Q: The target is a bacterial HPr domain-containing protein: MSAAPTVEKQFTVRSELGLHARPAGRLASIAGRFECEITLGRGDEWVSGSSVLSILCLAAIQGTTLRVRAIGADAEQAVMELGALIESEDDEANSGSA

The starting binder is a nanobody, numbered sequentially along its chain: DVQLVESGGGLVQAGGSLGLSCAASGTISSTYVMGWYRQAPGKQREMVATSTSGGDTAYADSAKGRFTISRDNAKNTVYLQMNSLKPEDTAVYYCNYVKISYSSPNIPYWGQGTQVTVSS

Structure prediction before any mutation:
Amino acid sequence: MSAAPTVEKQFTVRSELGLHARPAGRLASIAGRFECEITLGRGDEWVSGSSVLSILCLAAIQGTTLRVRAIGADAEQAVMELGALIESEDDEANSGSA
Amino acid sequence: DVQLVESGGGLVQAGGSLGLSCAASGTISSTYVMGWYRQAPGKQREMVATSTSGGDTAYADSAKGRFTISRDNAKNTVYLQMNSLKPEDTAVYYCNYVKISYSSPNIPYWGQGTQVTVSS
């Protein structure tokens, strides 16, 4: 049996714009803050949570269920912060200076 | 700027129960992670339980089955019900708040801590 604990939770994309470049960039930035290996899954496709381009390739639209997997010391907090972002709405999509 | 006010700590006999609460005030985001960490003397601070504003939860192995995190989103308050307490649960318990947004980095905020002491 492998020794390192793996944390995995599922989250549903809430933004009407999906996981576009802004949230993808934030996901990668959050993932980079933790001392754990982070991957995101859609169906059978798994990508590095540290790569904006790879995250975008998931093409996750509103309603897509993503799995967040983390291995390492910070795994629980990492999964919770990443998941909260996935399920948040785009807080700046409509914020123009009007 | 976020202020966290913790309450509910104290002295309890082994096998007993305590409830902690933490109210967040100030500039509170719609999406956040709140939770509880603890630090015993001579040990590193460790996560106990966390909850997202959307209702997802996570627990440390030491807390599973004994502790329950819950939240009141209207009051931006998180609670930790601790049952079947053991002397090894003795620690200062800290509330934690982390803002989650597309546009800004996560900044953690911490409470002052509340002492929980479990006598044998």
């Amino acid at each position: 049996m492998s020794a390192a604990p793996t944390v995995e939770k599922q989250f549903t994309v809430r933004s009407e714009l999906g996981l576009h470049a802004r949230p993808a960039g934030r996901l990668a930035s959050i993932a980079g803050r933790f001392e754990c290996e982070i991957t995101l899954g859609r169906g059978d496709e798994w990508v590095s949570g540290s790569s904006v381009l790879s995250i975008l390739c998931l093409a996750a639209i509103q309603g897509t269920t993503l799995r967040v997997r983390a291995i390492g010391a910070d795994a629980e907090q990492a999964v919770m912060e990443l998941g909260a972002l996935i399920e948040s709405e785009d807080d700046e999509a409509n914020s123009g200076s009007a | 700027d976020v202020q966290l006010v913790e309450s509910g700590g104290g002295l309890v006999q082994a096998g007993g129960s305590l409830g902690l609460s933490c109210a967040a005030s100030g500039t509170i985001s719609s999406t956040y992670v709140m939770g509880w960490y603890r630090q015993a003397p001579g040990k590193q601070r460790e996560m106990v339980a966390t909850s997202t504003s959307g209702g997802d939860t996570a627990y440390a192995d030491s807390a599973k089955g004994r502790f329950t995190i819950s939240r009141d989103n209207a009051k931006n308050t998180v609670y930790l019900q601790m049952n079947s307490l053991k002397p090894e649960d003795t620690a200062v318990y800290y509330c934690n708040y982390v803002k989650i947004s597309y546009s800004s980095p996560n900044i953690p905020y911490w409470g002052q801590g509340t002492q929980v002491t479990v006598s044998s």

All structures and outcomes here are computed predictions, not measurements. Which way does affinity move with the binder mutations T31H and N106G?

A: Sharply downward, the prediction says. Binder Thr31 rests on target Ala84 and Ser88, while binder Asn106 touches target Ile30 and hydrogen-bonds to Glu81. Glycine cannot make that side-chain bond, but the design has no reliable pose, and either mutation could be responsible.

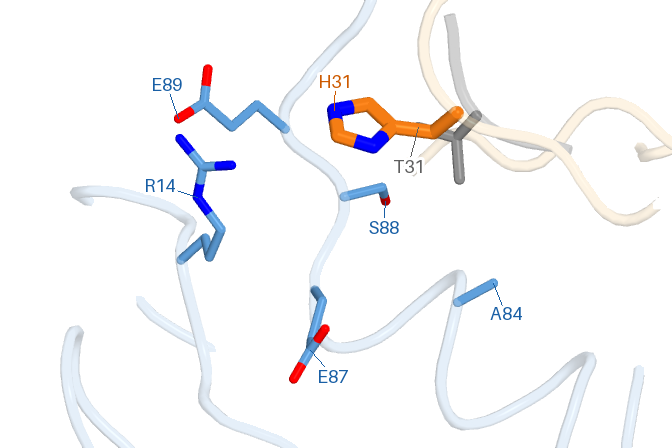
T31H near target Ala84 and Ser88, with the old side chain gray, the new one orange and target residues blue. Only one of the repeated predictions is pictured each time, with dashes for its possible hydrogen bonds; the description keeps to bonds found in a majority of the models.

Q: Does the S103N design hold onto the target as well as the baseline?

A: No, it is predicted to hold less well. Binder Ser103 hydrogen-bonds to target Glu92. Asparagine could in principle do likewise, but its placement is uncertain, leaving the decline unexplained.

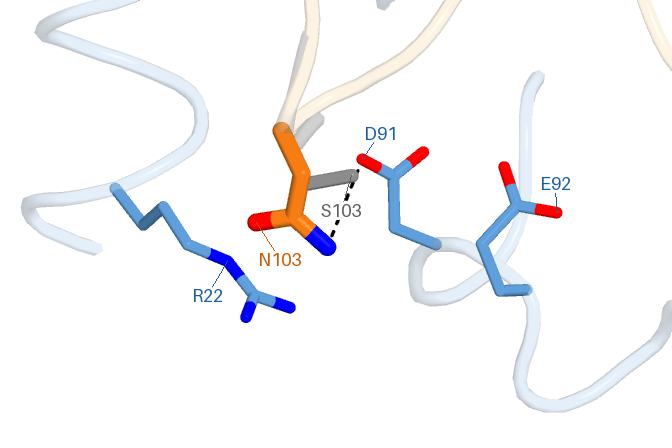
S103N with target Arg22, Asp91 and Glu92.

Q: Is S51A with D56Y better, worse or a tie?

A: Far worse, as modelled. Binder Ser51 grazes target Met80, and binder Asp56 lies against target Phe11, near the like charge of Glu87. Tyrosine may be too bulky there, though no dependable pose shows it.

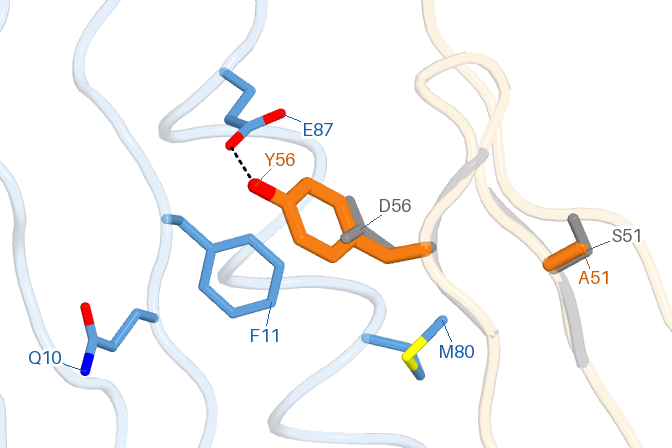
D56Y and S51A with target Phe11, Met80 and Glu87.

Q: How does I100V change engagement with the target?

A: It weakens predicted engagement. In the binder's CDR3 loop, Ile100 sits against Glu81, Ala84 and Leu85 of a target helix. Valine, one carbon smaller, may fill that space less well, and the pose becomes uncertain.

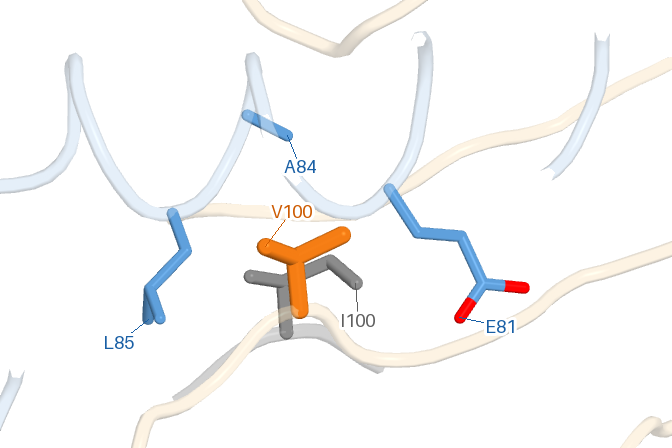
I100V laid onto the earlier pose, with target Glu81, Ala84 and Leu85.

Q: What do you anticipate from S51V, A58H and S103Y?

A: A steep decline in predicted binding. Binder Ala58 contacts target Met80, which binder Ser51 only brushes, and binder Ser103 bonds to target Glu92. All three side chains grow, but with no settled pose the cause is unclear.

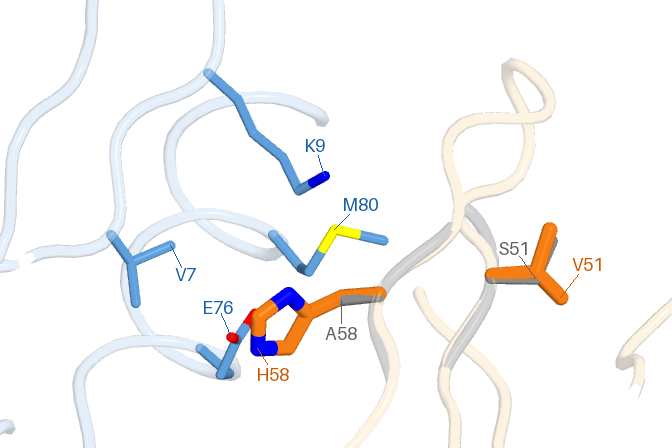
A58H and S51V laid onto the earlier pose, with target Val7, Lys9, Glu76 and Met80.

Q: Where does affinity go with V33H, Y102L and N106Q?

A: Far down in the prediction, with no trustworthy pose. Binder Val33 meets target Met80 and Glu81, and binder Asn106 bonds to that glutamate. Binder Tyr102 spans target Arg22, Pro23 and Leu85 and bonds to Ser88's backbone. Disturbing any of these could matter.

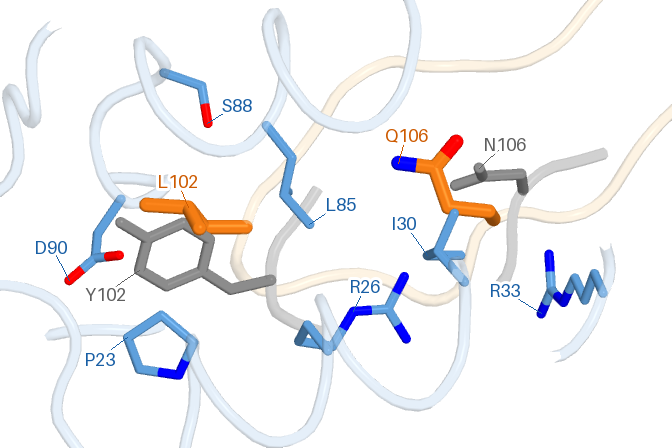
Y102L and N106Q with target Pro23, Arg26, Ile30 and Leu85.

Q: Does N106D alone keep the baseline's hold?

A: No, its computed hold is much weaker, and it cannot be placed reliably. Binder Asn106 can donate a hydrogen bond to target Glu81. Aspartate has a similar shape but lacks that donor, and its charge probably repels the glutamate.

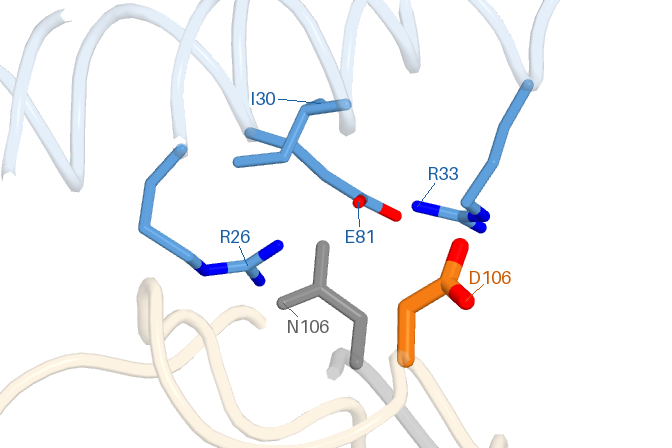
N106D laid onto the earlier pose, with target Arg26, Ile30 and Glu81.

Q: How would you tag I100F with S101T: better, worse or tie?

A: Much worse, by prediction, with no clear pose. Binder Ser101 bonds to target Arg26 through its backbone, which threonine retains. Phenylalanine may crowd the target helix where binder Ile100 fits, but the two effects cannot be separated.

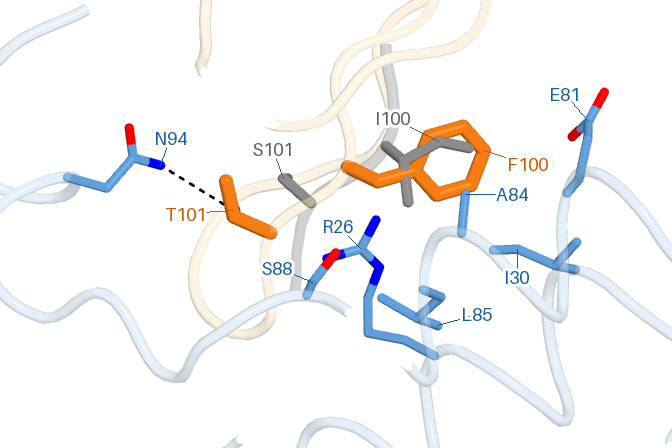
I100F and S101T with target Arg26, Glu81, Ala84 and Leu85.

Q: What do T50I, I100M and N106G do to engagement?

A: They greatly weaken modelled engagement. Binder Thr50 only skims target Gln77 and Met80, while the other mutations replace side chains that contact target Glu81. Losing their fit is a plausible cause, though no convincing pose emerges.

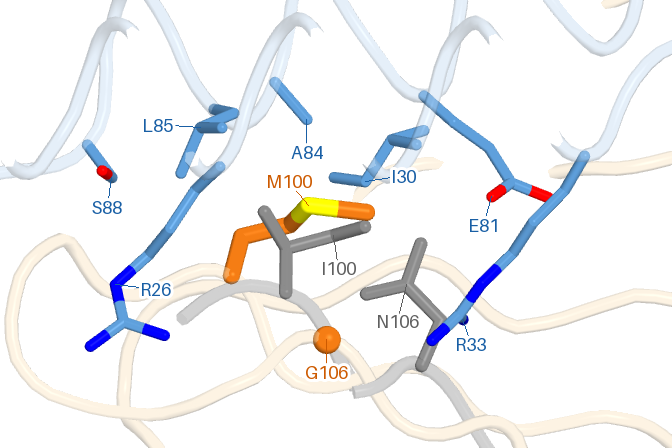
I100M and N106G with target Ile30, Glu81 and Leu85.

Q: What would you expect from D56S?

A: An improvement in predicted binding, so this becomes the baseline. In the binder's CDR2 loop, serine keeps aspartate's contact with target Phe11 and hydrogen-bonds to Glu87, as binder Thr52 now does too. Replacing charge repulsion with hydrogen bonds probably outweighs the losses elsewhere: binder Tyr37 and Tyr102 give up bonds to target Gln77 and Ser88, and binder Ile100 leaves target Ala84.

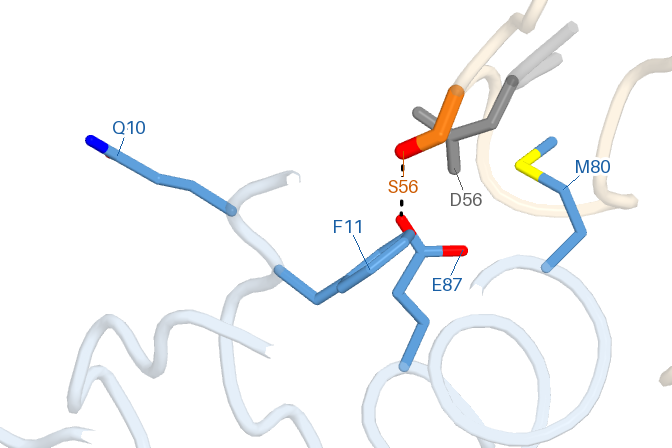
D56S with target Phe11 and Glu87.

Q: Which way do S30D and I100R move affinity?

A: Downward, as computed. Binder position 30 has no steady contact before or after. Binder Ile100 touches target Glu81, whereas the arginine, in a different pose, forms a salt bridge with target Glu45 and bonds to Cys57's backbone. The shift suggests that arginine suits the original site poorly.

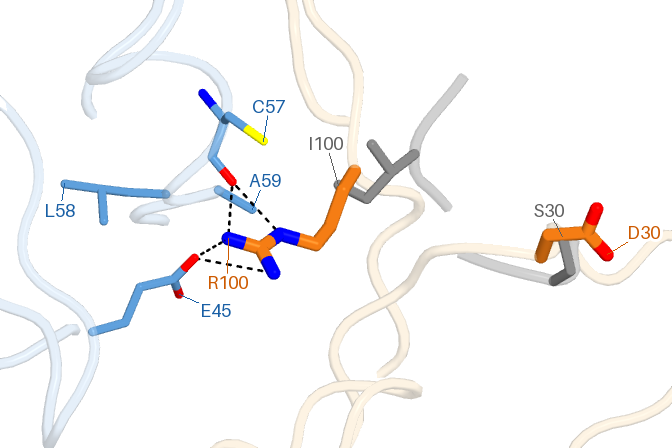
I100R and S30D, with the old binder laid onto the new pose beside target Glu45 and Cys57.

Q: With T31Y, T52W and G54Y, does the binder hold on as well?

A: No, far less well in the prediction, and its pose is unresolved. Binder Thr31 and Thr52 lie against target Ala84, with Thr52 also reaching target Met80 and Glu87. Binder Gly54 grazes target Arg14 and Glu87. Three aromatic side chains probably overcrowd this close approach.

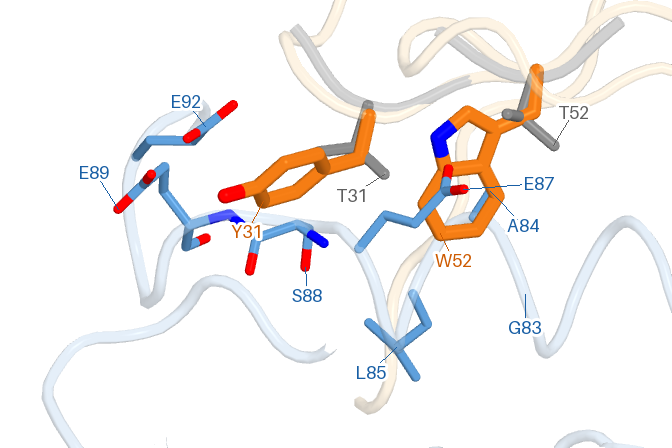
T52W and T31Y laid onto the earlier pose, with target Ala84, Glu87 and Ser88.

Q: Better, worse or tie for S56E?

A: Predicted to be far worse. The glutamate keeps contact with target Phe11 and gains a salt bridge to Lys9, and contacts with target Gln77 and Ala84 return. Yet binder positions 52 and 56 both lose their bonds to target Glu87. As with aspartate, negative charge here appears costly, even with a salt bridge to offset it.

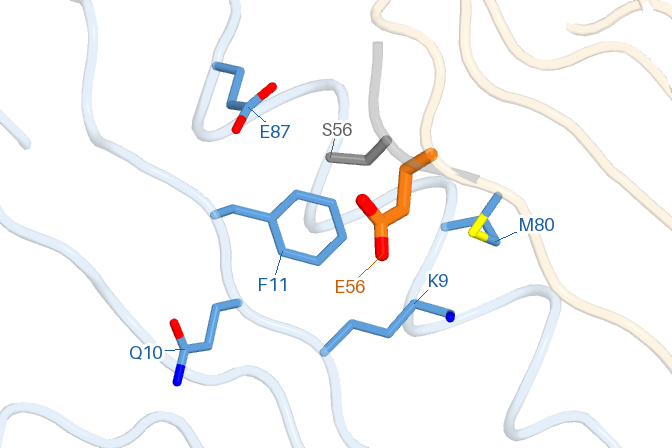
S56E with target Lys9, Phe11 and Glu87.

Q: How do T57V and P108E affect engagement?

A: They strengthen predicted engagement, and both join the baseline. Binder position 57 bonds to target Lys9 through its backbone with either side chain. Binder Pro108 has no steady contact, whereas Glu108 hydrogen-bonds to target Gln77. That bond may explain the gain, but neither mutation is tested alone.

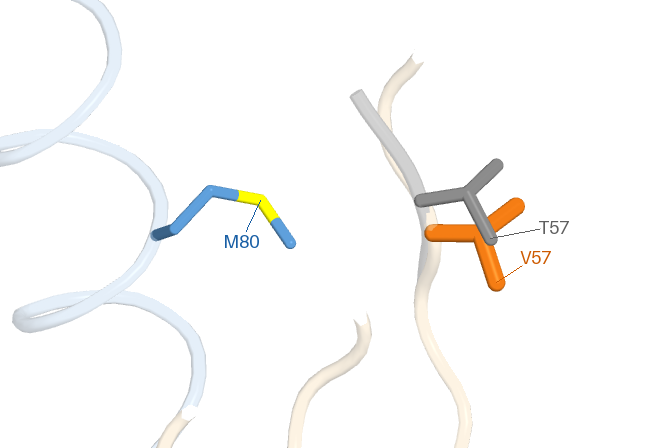
T57V with target Met80.

Q: What outcome do you anticipate for T31N, G55A and Y102G?

A: A large decline in computed binding. Binder Tyr102 covers target Arg22, Pro23, Leu85 and Asp90, while glycine offers only a backbone bond to Arg26. Binder Asn31 merely brushes target Ala84 and Ser88, where threonine packs, and binder position 55 still only grazes target Glu87. Binder Thr52 also loses target Met80, and binder Asn106 its bond to target Arg26. Reduced packing is a likely cause.

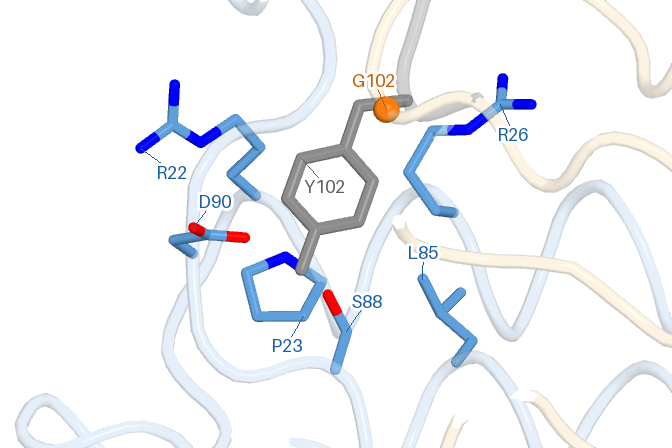
Y102G with target Arg22, Pro23, Arg26 and Leu85.

Q: In which direction does affinity move with A58L, Y102L and S103D?

A: Upward, by prediction, and all three carry forward. Binder Ala58 touches target Lys9 and Met80, whereas leucine reaches Val7, Glu76 and Met80. Binder Leu102 keeps target Arg22 and Pro23, trading Leu85 and Asp90 for Arg26. Binder Ser103 has no steady partner in this baseline, but aspartate forms a salt bridge with target Arg22. Nonpolar packing and charge pairing may both contribute.

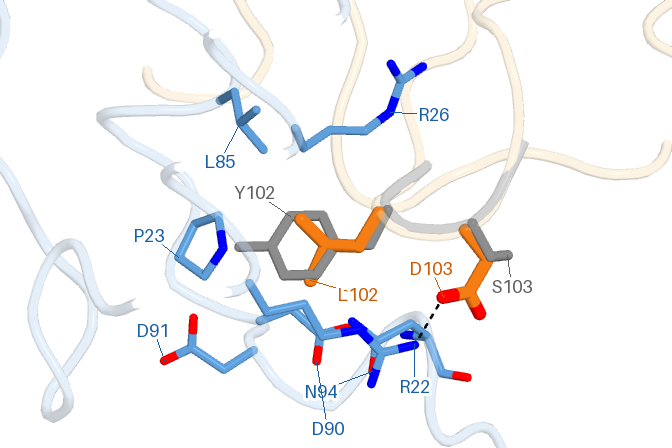
Y102L and S103D with target Arg22, Pro23 and Arg26.

Q: Does the design with T52F and V98K hold on as well as that baseline?

A: No, its predicted hold is far weaker, with no credible pose. Binder Thr52 nestles against target Met80 and Ala84 and bonds to Glu87, which phenylalanine's side chain cannot do. Binder Val98 touches target Glu81, where lysine could pair by charge but may not fit.

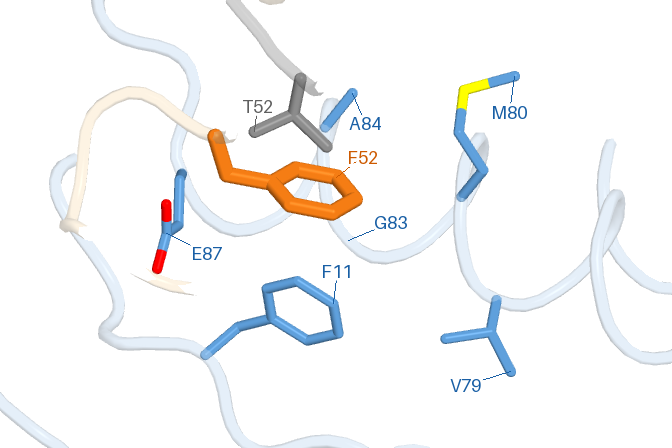
T52F with target Met80, Ala84 and Glu87.

Q: Which design comes out best overall?

A: The one carrying D56S, T57V, A58L, Y102L, S103D and P108E, which has a confidently modelled interface and is predicted to bind far better than the start: DVQLVESGGGLVQAGGSLGLSCAASGTISSTYVMGWYRQAPGKQREMVATSTSGGSVLYADSAKGRFTISRDNAKNTVYLQMNSLKPEDTAVYYCNYVKISLDSPNIEYWGQGTQVTVSS

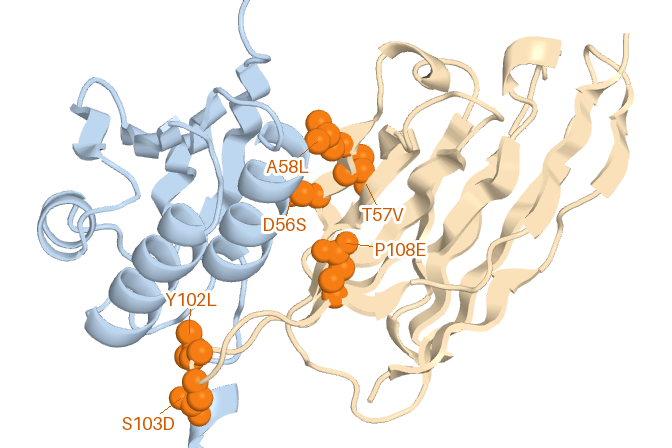
The whole final complex, with the target pale blue, the binder pale orange and side chains that differ from the start as orange spheres.

Q: What does this target want from a binder?

A: The predictions favor compact side chains against the target helix from Met80 to Leu85: binder Thr31, Val33, Thr52, Val98 and Ile100. Near target Glu87 they favor small, neutral hydrogen-bond donors, binder Thr52 and Ser56, while target Glu81 suits binder Asn106. Backbone bonds link binder Val57 to target Lys9, and binder Ser101 and Ser104 to target Arg26.

They also favor leucines at binder positions 58 and 102, and acidic residues at 103 and 108 facing target Arg22 and Gln77, though these gains come only in combinations. They disfavor negative charge at binder positions 56 and 106 and replacing Ile100. Combined mutations also argue against aromatic bulk at 52 and glycine at 102.